User: The target is the BclA C-terminal domain-containing protein from Eubacteriales.

Target sequence: MKMNVYDCRTDDNCQAGCPKTPCCPQPCCTPCCPPICIPCQEYAMFHILDNAAASNTDLTLLPILISSGQVIAPVSGTEISLAQGHIFEISYQVTATGSTAGSFQVEPLINLVPEASHSTTAQLSEAGMSASVSAAFLVSTLTAPGTFSLQYTGPNASSVTGAVVIRELA

Starting minibinder: DPRKERLIRRFQRVIDFMARSGDPRLQSYVSAYQRVIDSLRQAKDGGRDESYATAAEALRIADRIIRRSRRRRR

The predicted pose of the binder on its target:
């Protein structure tokens, strides 16, 4: 099988344009390769908005802004799907107000498996107090698709608010 | 509680719009907003003003999303 000599889809044919000092009558760089189209990277923002949470509660992720929904998409009220073949940056900020004093933890789950290295904790010194936690990390779906969720563990909370931002890096 | 009932009615209209919209992106939002209304229904009457303020903020967010969707469809 022979390859087309004028296939402009090869990078070697489209990188340098016309050869210097050619001895042919045709116009230089015609035909040139079409402009390289860089795919838009996807992004999404969710708000965390729960007006009550018990320990071991999956937090509600409200969609605020989703670029297309093809790579980053809500699947349920607590889970976000991440398409295979990408690297994502995920960041979260959570503020909890406790009904009682105690320590609370926020833990991301990938494919429903806790990611303990990206969990965060804070102390609520007395009932009615609020505290905030945040983290940022990378997730790879290069070999398999994933889901993302956040779990609250701690004293009963009367309010859990915050945000999650997910960006496709690659 | 009349405030609670007003919020629930407005939330239900938003959820119904998203579900019927024909836009798969809006349809995928329904589960998250349904969780907020379910949590509001479980809140005790005369609950903390913060609980109702949280639900009202979610409604404002949903209203903005719907307005953007309507502009694109026109």
């Amino acid at each position: 099988m022979k390859m087309n000599v004028y296939d402009c889809r090869t990078d070697d044919n489209c990188q340098a344009g016309c050869p210097k000092t050619p001895c042919c009558p045709q116009p230089c760089c015609t035909p040139c390769c079409p402009p390289i189209c860089i795919p838009c990277q996807e992004y999404a923002m969710f708000h965390i908005l729960d007006n009550a949470a018990a320990s071991n509660t999956d937090l509600t992720l409200l969609p605020i802004l989703i670029s297309s929904g093809q790579v980053i998409a809500p699947v349920s009220g607590t889970e976000i799907s991440l398409a295979q073949g990408h690297i994502f940056e995920i960041s979260y900020q959570v503020t909890a107000t406790g009904s009682t004093a105690g320590s609370f933890q926020v833990e991301p789950l990938i494919n429903l498996v806790p990611e303990a290295s990206h969990s965060t904790t804070a102390q609520l010194s007395e009932a009615g107090m609020s505290a905030s936690v945040s983290a940022a990390f990378l997730v790879s779906t290069l070999t398999a698709p994933g889901t993302f969720s956040l779990q609250y563990t701690g004293p009963n909370a009367s309010s859990v608010t915050g945000a999650v931002v997910i960006r496709e890096l690659a | 509680d009349p405030r609670k009932e007003r919020l629930i009615r407005r939330f239900q209209r938003v959820i119904d719009f998203m579900a019927r919209s024909g836009d798969p992106r809006l349809q995928s939002y329904v589960s998250a907003y349904q969780r907020v209304i379910d949590s509001l229904r479980q809140a005790k009457d005369g609950g903390r003003d913060e609980s109702y303020a949280t639900a009202a903020e979610a409604l404002r967010i949903a209203d903005r999303i719907i307005r953007r969707s309507r502009r694109r469809r026109r």

Reply: All structures and outcomes here are computed predictions, not measurements.

User: Is any binding penalty predicted from the binder edits R35E, R48I and T54I?

Reply: Yes, a large one, with no reliable pose. In the starting design, Arg35 hydrogen-bonds to target Thr60 and the Asp58 backbone, Thr54 rests on target Leu49, and Arg48 grazes target Ser158. Glutamate near the acidic Asp58 may be repelled, though any of the edits could contribute.

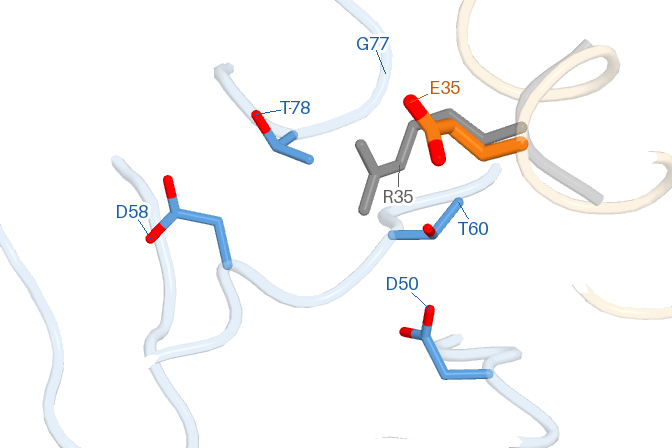
R35E near target Asp58 and Thr60, with the old side chain gray, the new one orange and target residues blue. Dashes in these pictures mark polar contacts in a single prediction; the description keeps to bonds found in a majority of the models.

User: How would you characterise the modelled impact of Y29M, S39A and I65L on the bound state?

Reply: It is predicted to be destabilised, and its geometry is uncertain. The candidate gives up Tyr29's ring, which lies against target Pro63, Ile66 and Pro74, and Ser39's hydrogen bond to target Asn51. Either could matter more than Ile65, which makes little contact.

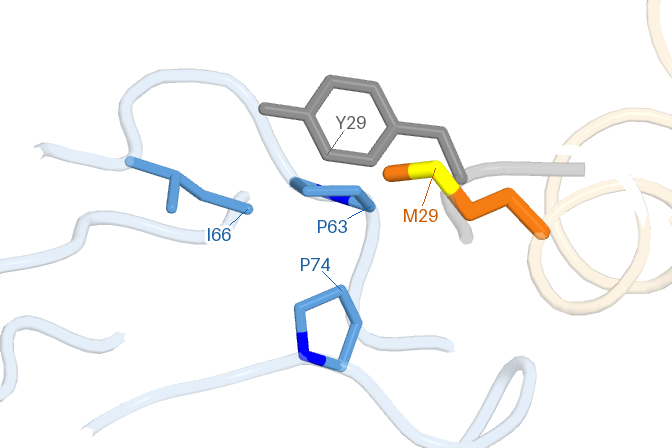
Y29M beside target Pro63, Ile66 and Pro74.

User: Do R25N, A32T and L40Q tend to improve or spoil predicted binding?

Reply: They tend to spoil it badly, leaving no dependable pose. Asparagine may be too short for Arg25's hydrogen bonds to the backbone of target Ile66 and Ser67, and threonine may crowd Ala32's spot against target Leu62. Leu40 only brushes target Asn51.

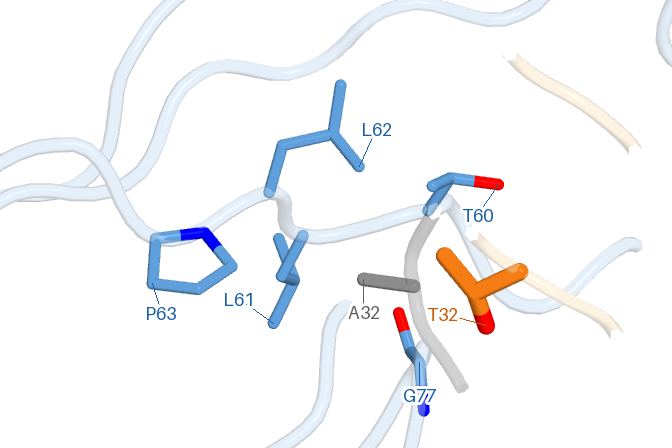
A32T near target Leu61, Leu62 and Pro63.

User: Does the candidate with Y33S, S39I and I61F retain less predicted affinity than the starting design?

Reply: Yes, it retains less, and cannot be placed with confidence. Originally Tyr33 covers target Leu62, Ser39 bonds to target Asn51, and Ile61 meets target His47 and Ile64. Losing Tyr33's ring may hurt, but the effects cannot be separated.

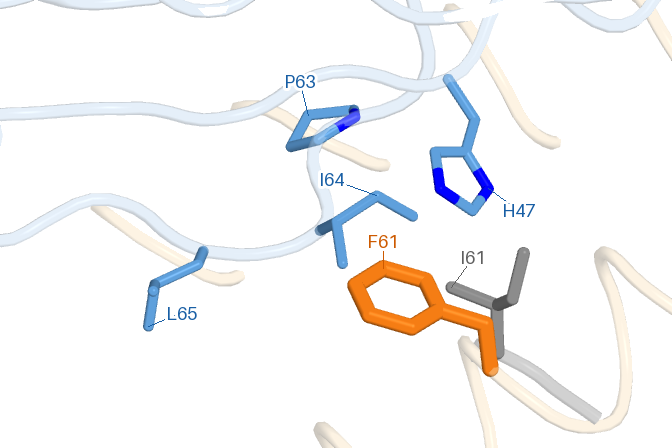
I61F overlaid on the earlier pose, near target His47 and Ile64.

User: Are V36A, A58S and I61F a predicted upgrade?

Reply: Yes, a large upgrade, and they carry forward as the best design so far. The pose shifts, and Phe61 spans target Pro63, Ile64, Leu65 and Ile66, a hydrophobic stretch suited to a broad ring. Ala36 and Ser58 settle against target Leu62, which their predecessors only skimmed, and Ser58 hydrogen-bonds to the target's Pro63 backbone. Arg35 gains a salt bridge to target Asp50, while Arg25 loses its backbone bonds. I61F also appears in the previous candidate, so its company evidently matters.

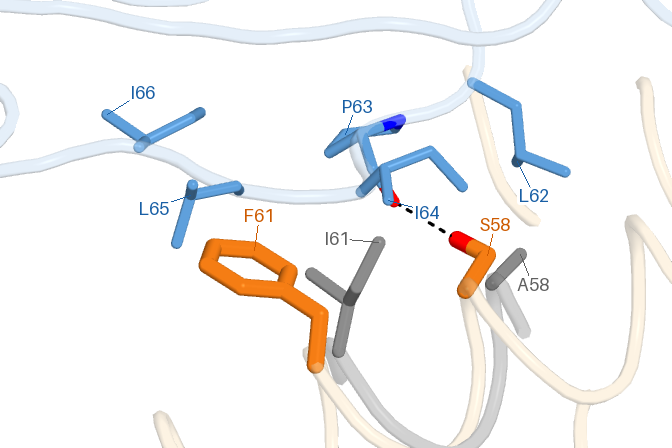
I61F and A58S along target Leu62 to Ile66, with the old binder overlaid on the new pose.

User: Is any binding penalty expected from S31D, K44R and G47Q?

Reply: None; the prediction is a bonus, and this becomes the best design so far. Positions 44 and 47 previously lacked steady contacts. Now Arg44 hydrogen-bonds to the backbone of target Asn51 and Ser158, and Gln47 to that of Ser158. Asp31 keeps serine's bond to target Gly77 and adds packing there. These polar contacts may outweigh the loss of Arg35's salt bridge and its bond to target Asp58.

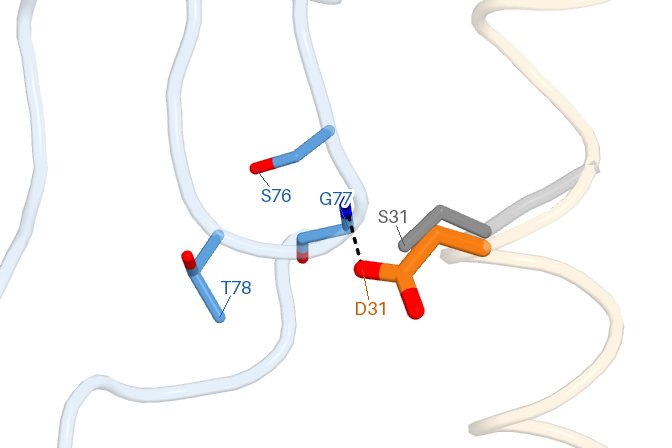
S31D beside target Ser76, Gly77 and Thr78.

User: What do R25Y, R35Y and R68Q do to the modelled bound state?

Reply: They are predicted to destabilise it. Tyr35 still lies on target Thr60, Gly77 and Thr78 but lacks arginine's hydrogen bond to Thr60, and Ser28 loses its bond to target Pro74. Tyr25's new packing on target Ser68 and Gly69 apparently cannot compensate. Gln68 has no lasting contact.

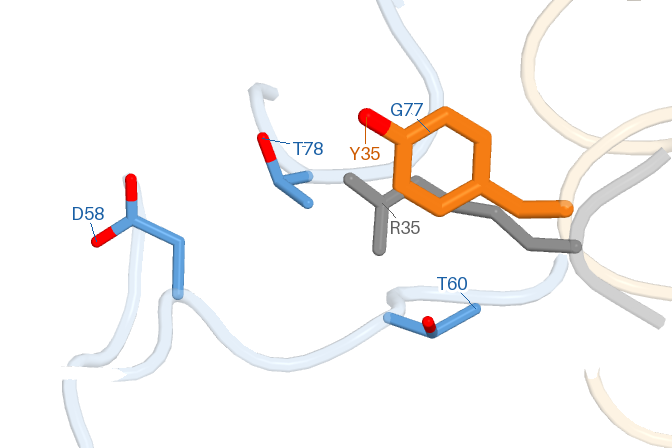
R35Y near target Thr60, Gly77 and Thr78.

User: Would D31L, F61I and R64M tend to improve or spoil binding in the predictions?

Reply: They spoil it severely. Ile61 reaches only Ile64 of the target stretch that phenylalanine covers, and Leu31 loses the hydrogen bond to target Gly77. Both are plausible causes, whereas Arg64 had little contact to lose.

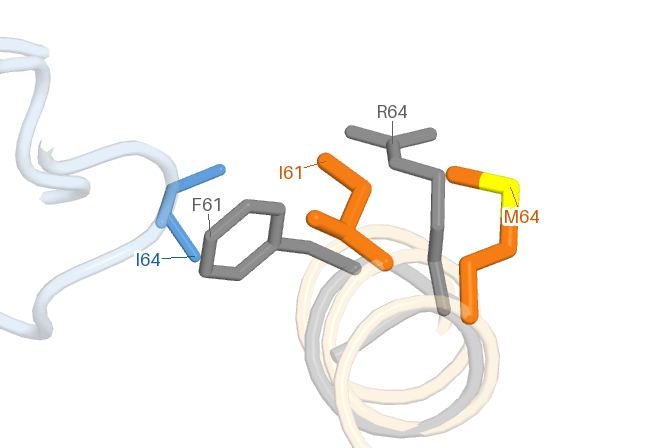
F61I and R64M near target Ile64, with the old binder overlaid on the new pose.

User: With S39I, S51V and T54V, is less affinity predicted than for the best design so far?

Reply: No, about the same, so the edits are not kept. Ser39's side-chain bond to target Leu49 and Ser51's to target Asn51 disappear, but all three new side chains pack on Leu49, and Val54 also keeps threonine's contact with target His47. Hydrophobic packing may offset the lost bonds.

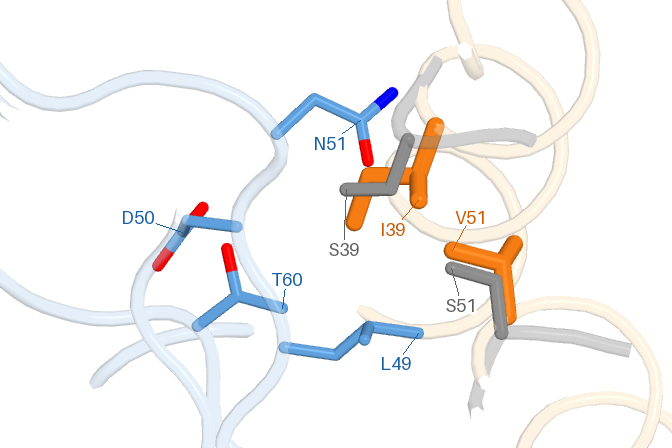
S39I and S51V around target Leu49 and Asn51.

User: Are R35K, Q47R and F61L an upgrade in the predictions?

Reply: No, more of a sidegrade, and they are not adopted. Leu61 preserves phenylalanine's reach from target Pro63 to Ile66, suggesting that aromaticity is optional. Lys35 loses the bond to target Thr60, while Arg47 trades a bond to target Ser158 for bonds to Thr97 and Ser159.

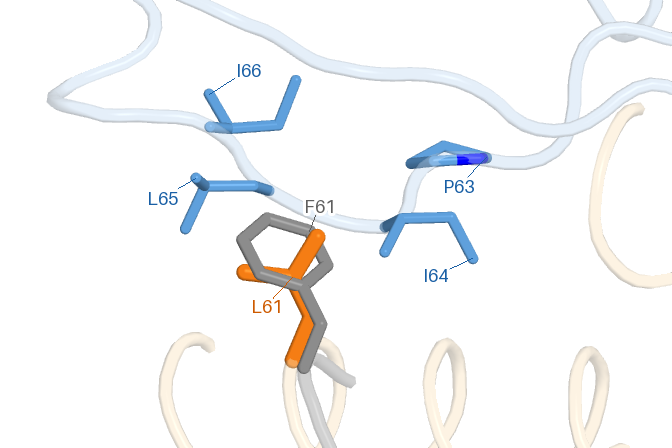
F61L along target Pro63 to Ile66.

User: Do Y33M, F61I and R68Q carry a predicted binding penalty?

Reply: Yes, a heavy one, and no trustworthy pose emerges. The rings facing target Leu62 and Pro63 to Ile66 both go, while Arg68 is peripheral. Isoleucine at 61 again accompanies a large drop, perhaps because it branches closer to the backbone than leucine does.

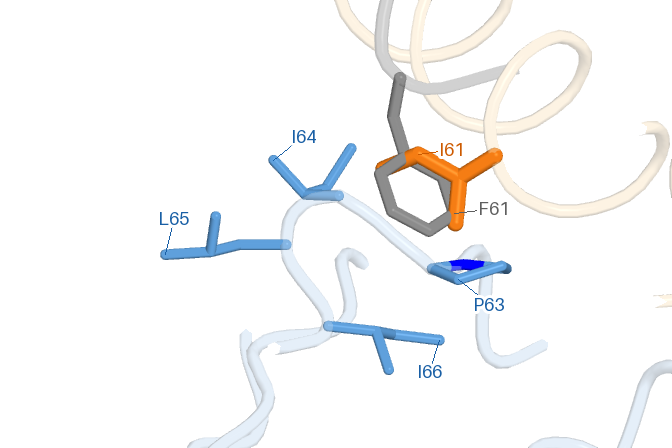
F61I beside target Pro63 to Ile66.

User: How would you describe the computed bound state after Y33F, A36N and E57S?

Reply: It is predicted to be less stable. Phe33 and Asn36 still meet target Leu62, and Ser57 still meets target Ile64. Elsewhere, Ser39 loses packing on target Leu49 and Glu50 its bond to target Thr161. Polar asparagine may suit Leu62 poorly, but the contacts give no clear explanation.

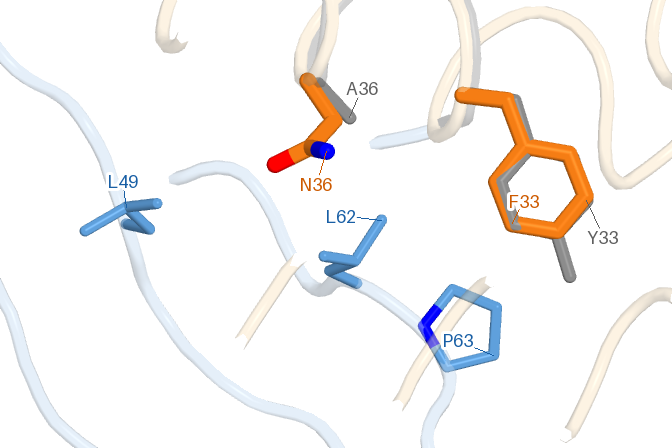
Y33F and A36N near target Leu62 and Pro63.

User: Are R25Q, Y33L and Q42P expected to improve or spoil binding?

Reply: They are expected to spoil it greatly, although Gln25 gains a bond to the target's Ser68 backbone. Leu33 hardly reaches target Leu62, and proline may distort the second helix. That could explain why Arg44, Ser51 and Thr54 lose contacts with target Ser158, Asn51 and Leu49, respectively.

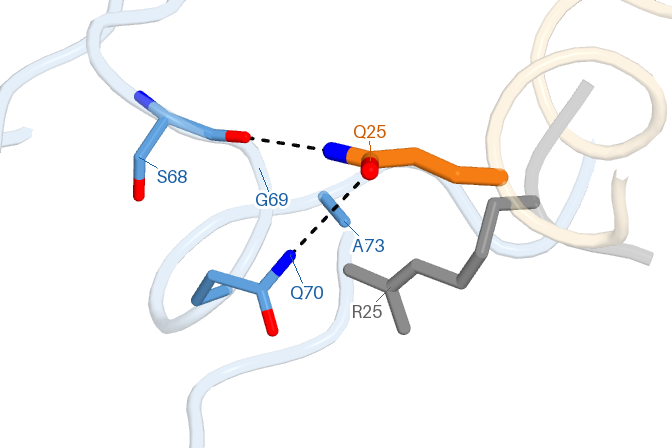
R25Q near target Ser68, Gly69 and Gln70.

User: Does the candidate with R35K, R44Y and Q47D retain less computed affinity than the best design so far?

Reply: Yes, less. Neither Tyr44 nor Asp47 keeps the contacts with target Asn51 and Ser158, and Lys35 lacks the bond to target Thr60. Losing these polar links together may be the cost.

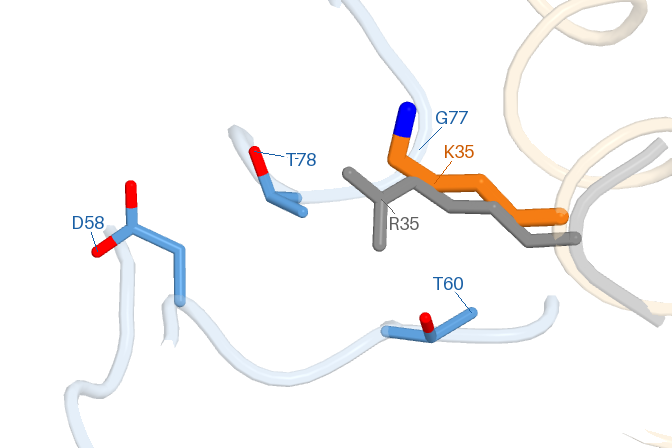
R35K near target Asp58, Thr60 and Thr78.

User: Do R25A, R44G and E50K amount to a predicted upgrade?

Reply: No, a sidegrade, so the best design so far stays. Arg25's faint contact goes, as do Arg44's bonds to target Asn51 and Ser158. Lys50 touches target Thr161 without glutamate's hydrogen bond. Those bonds seem dispensable here, perhaps because Gln47 remains and adds packing on target Ser159.

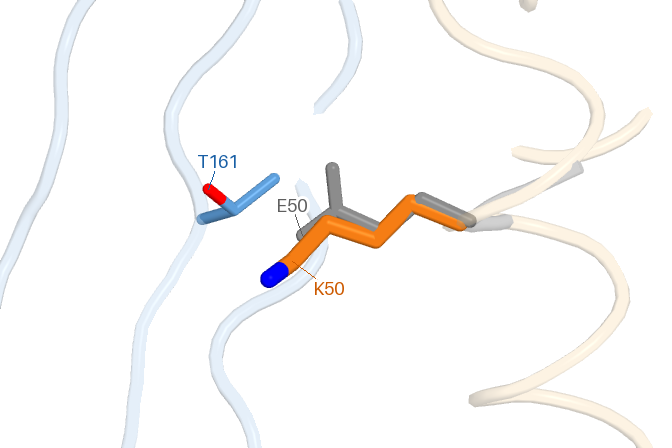
E50K beside target Thr161.

User: Is there a modelled binding penalty from A32E, E57R and S58Y?

Reply: Yes, a large one, with no credible pose. Ala32 sits near target Leu62 and Pro63, Ser58 contacts both, and Glu57 lies on target Ile64. A charged glutamate at 32 or a bulky tyrosine at 58 may not fit this hydrophobic patch.

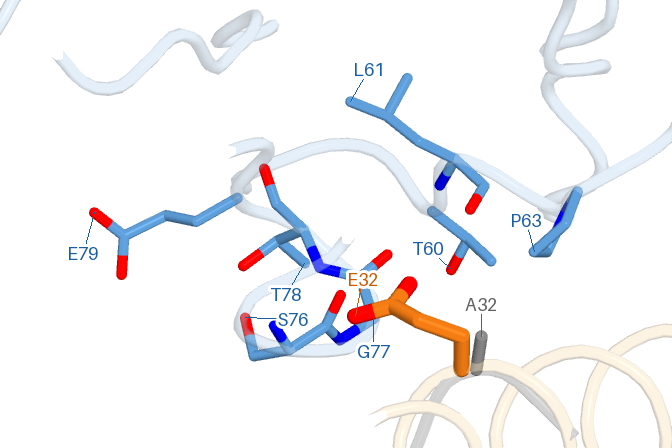
A32E overlaid on the earlier pose, near target Leu61, Pro63 and Gly77.

User: What is the predicted impact of S21A, R35K and Q42T on the bound state?

Reply: It is predicted to be destabilised. Positions 21 and 42 make little or no target contact before or after. Lys35 keeps arginine's packing but misses the bond to target Thr60, a plausible cause, although an earlier candidate tolerates R35K alongside other edits.

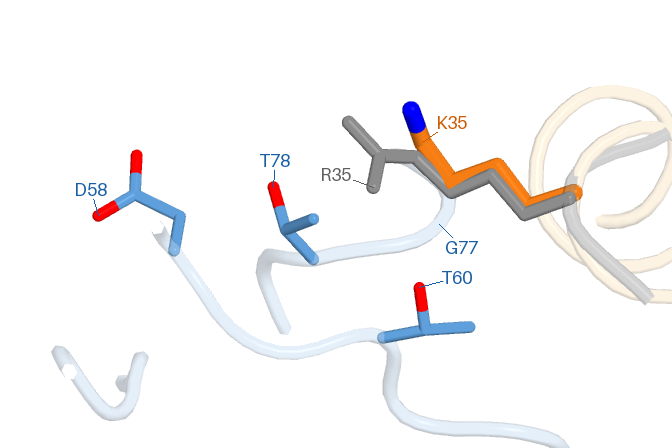
R35K beside target Thr60, Gly77 and Thr78.

User: Which design is best overall, and what does this target want?

Reply: The best combines V36A, A58S and I61F with S31D, K44R and G47Q. It has a confidently modelled interface and is predicted to bind far better than the starting design.

Final sequence: DPRKERLIRRFQRVIDFMARSGDPRLQSYVDAYQRAIDSLRQARDGQRDESYATAAESLRFADRIIRRSRRRRR

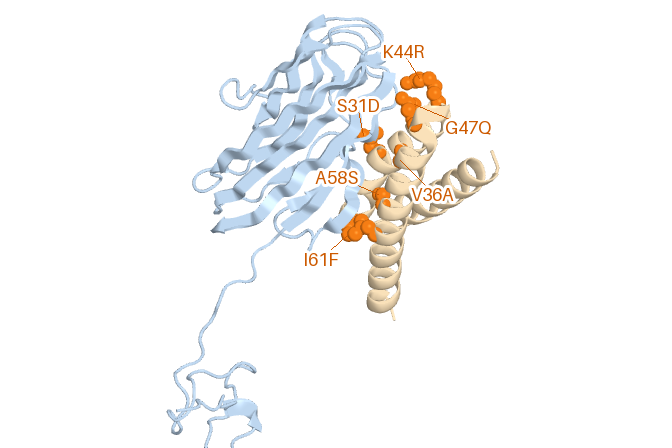
The final complex, with the target pale blue, the binder pale orange and the side chains that differ from the start as orange spheres.

The predictions favor covering the target's hydrophobic stretch from Leu62 to Ile66. That means phenylalanine, or possibly leucine, at binder position 61, tyrosines at 29 and 33, and small residues at 32, 36 and 58. Around this core they favor polar contacts: Asp31 with target Gly77, Arg35 with target Thr60, and Gln47 or Arg47 near target Ser158 and Ser159. Binder positions 39, 51 and 54 can accept hydrophobic side chains against target Leu49.

They disfavor candidates with isoleucine at 61, replacements for Tyr33, glutamate or tyrosine at 35, larger residues at 32 or 58, proline at 42, or lost contacts at both 44 and 47. Every candidate combines several edits, so these individual preferences remain inferences.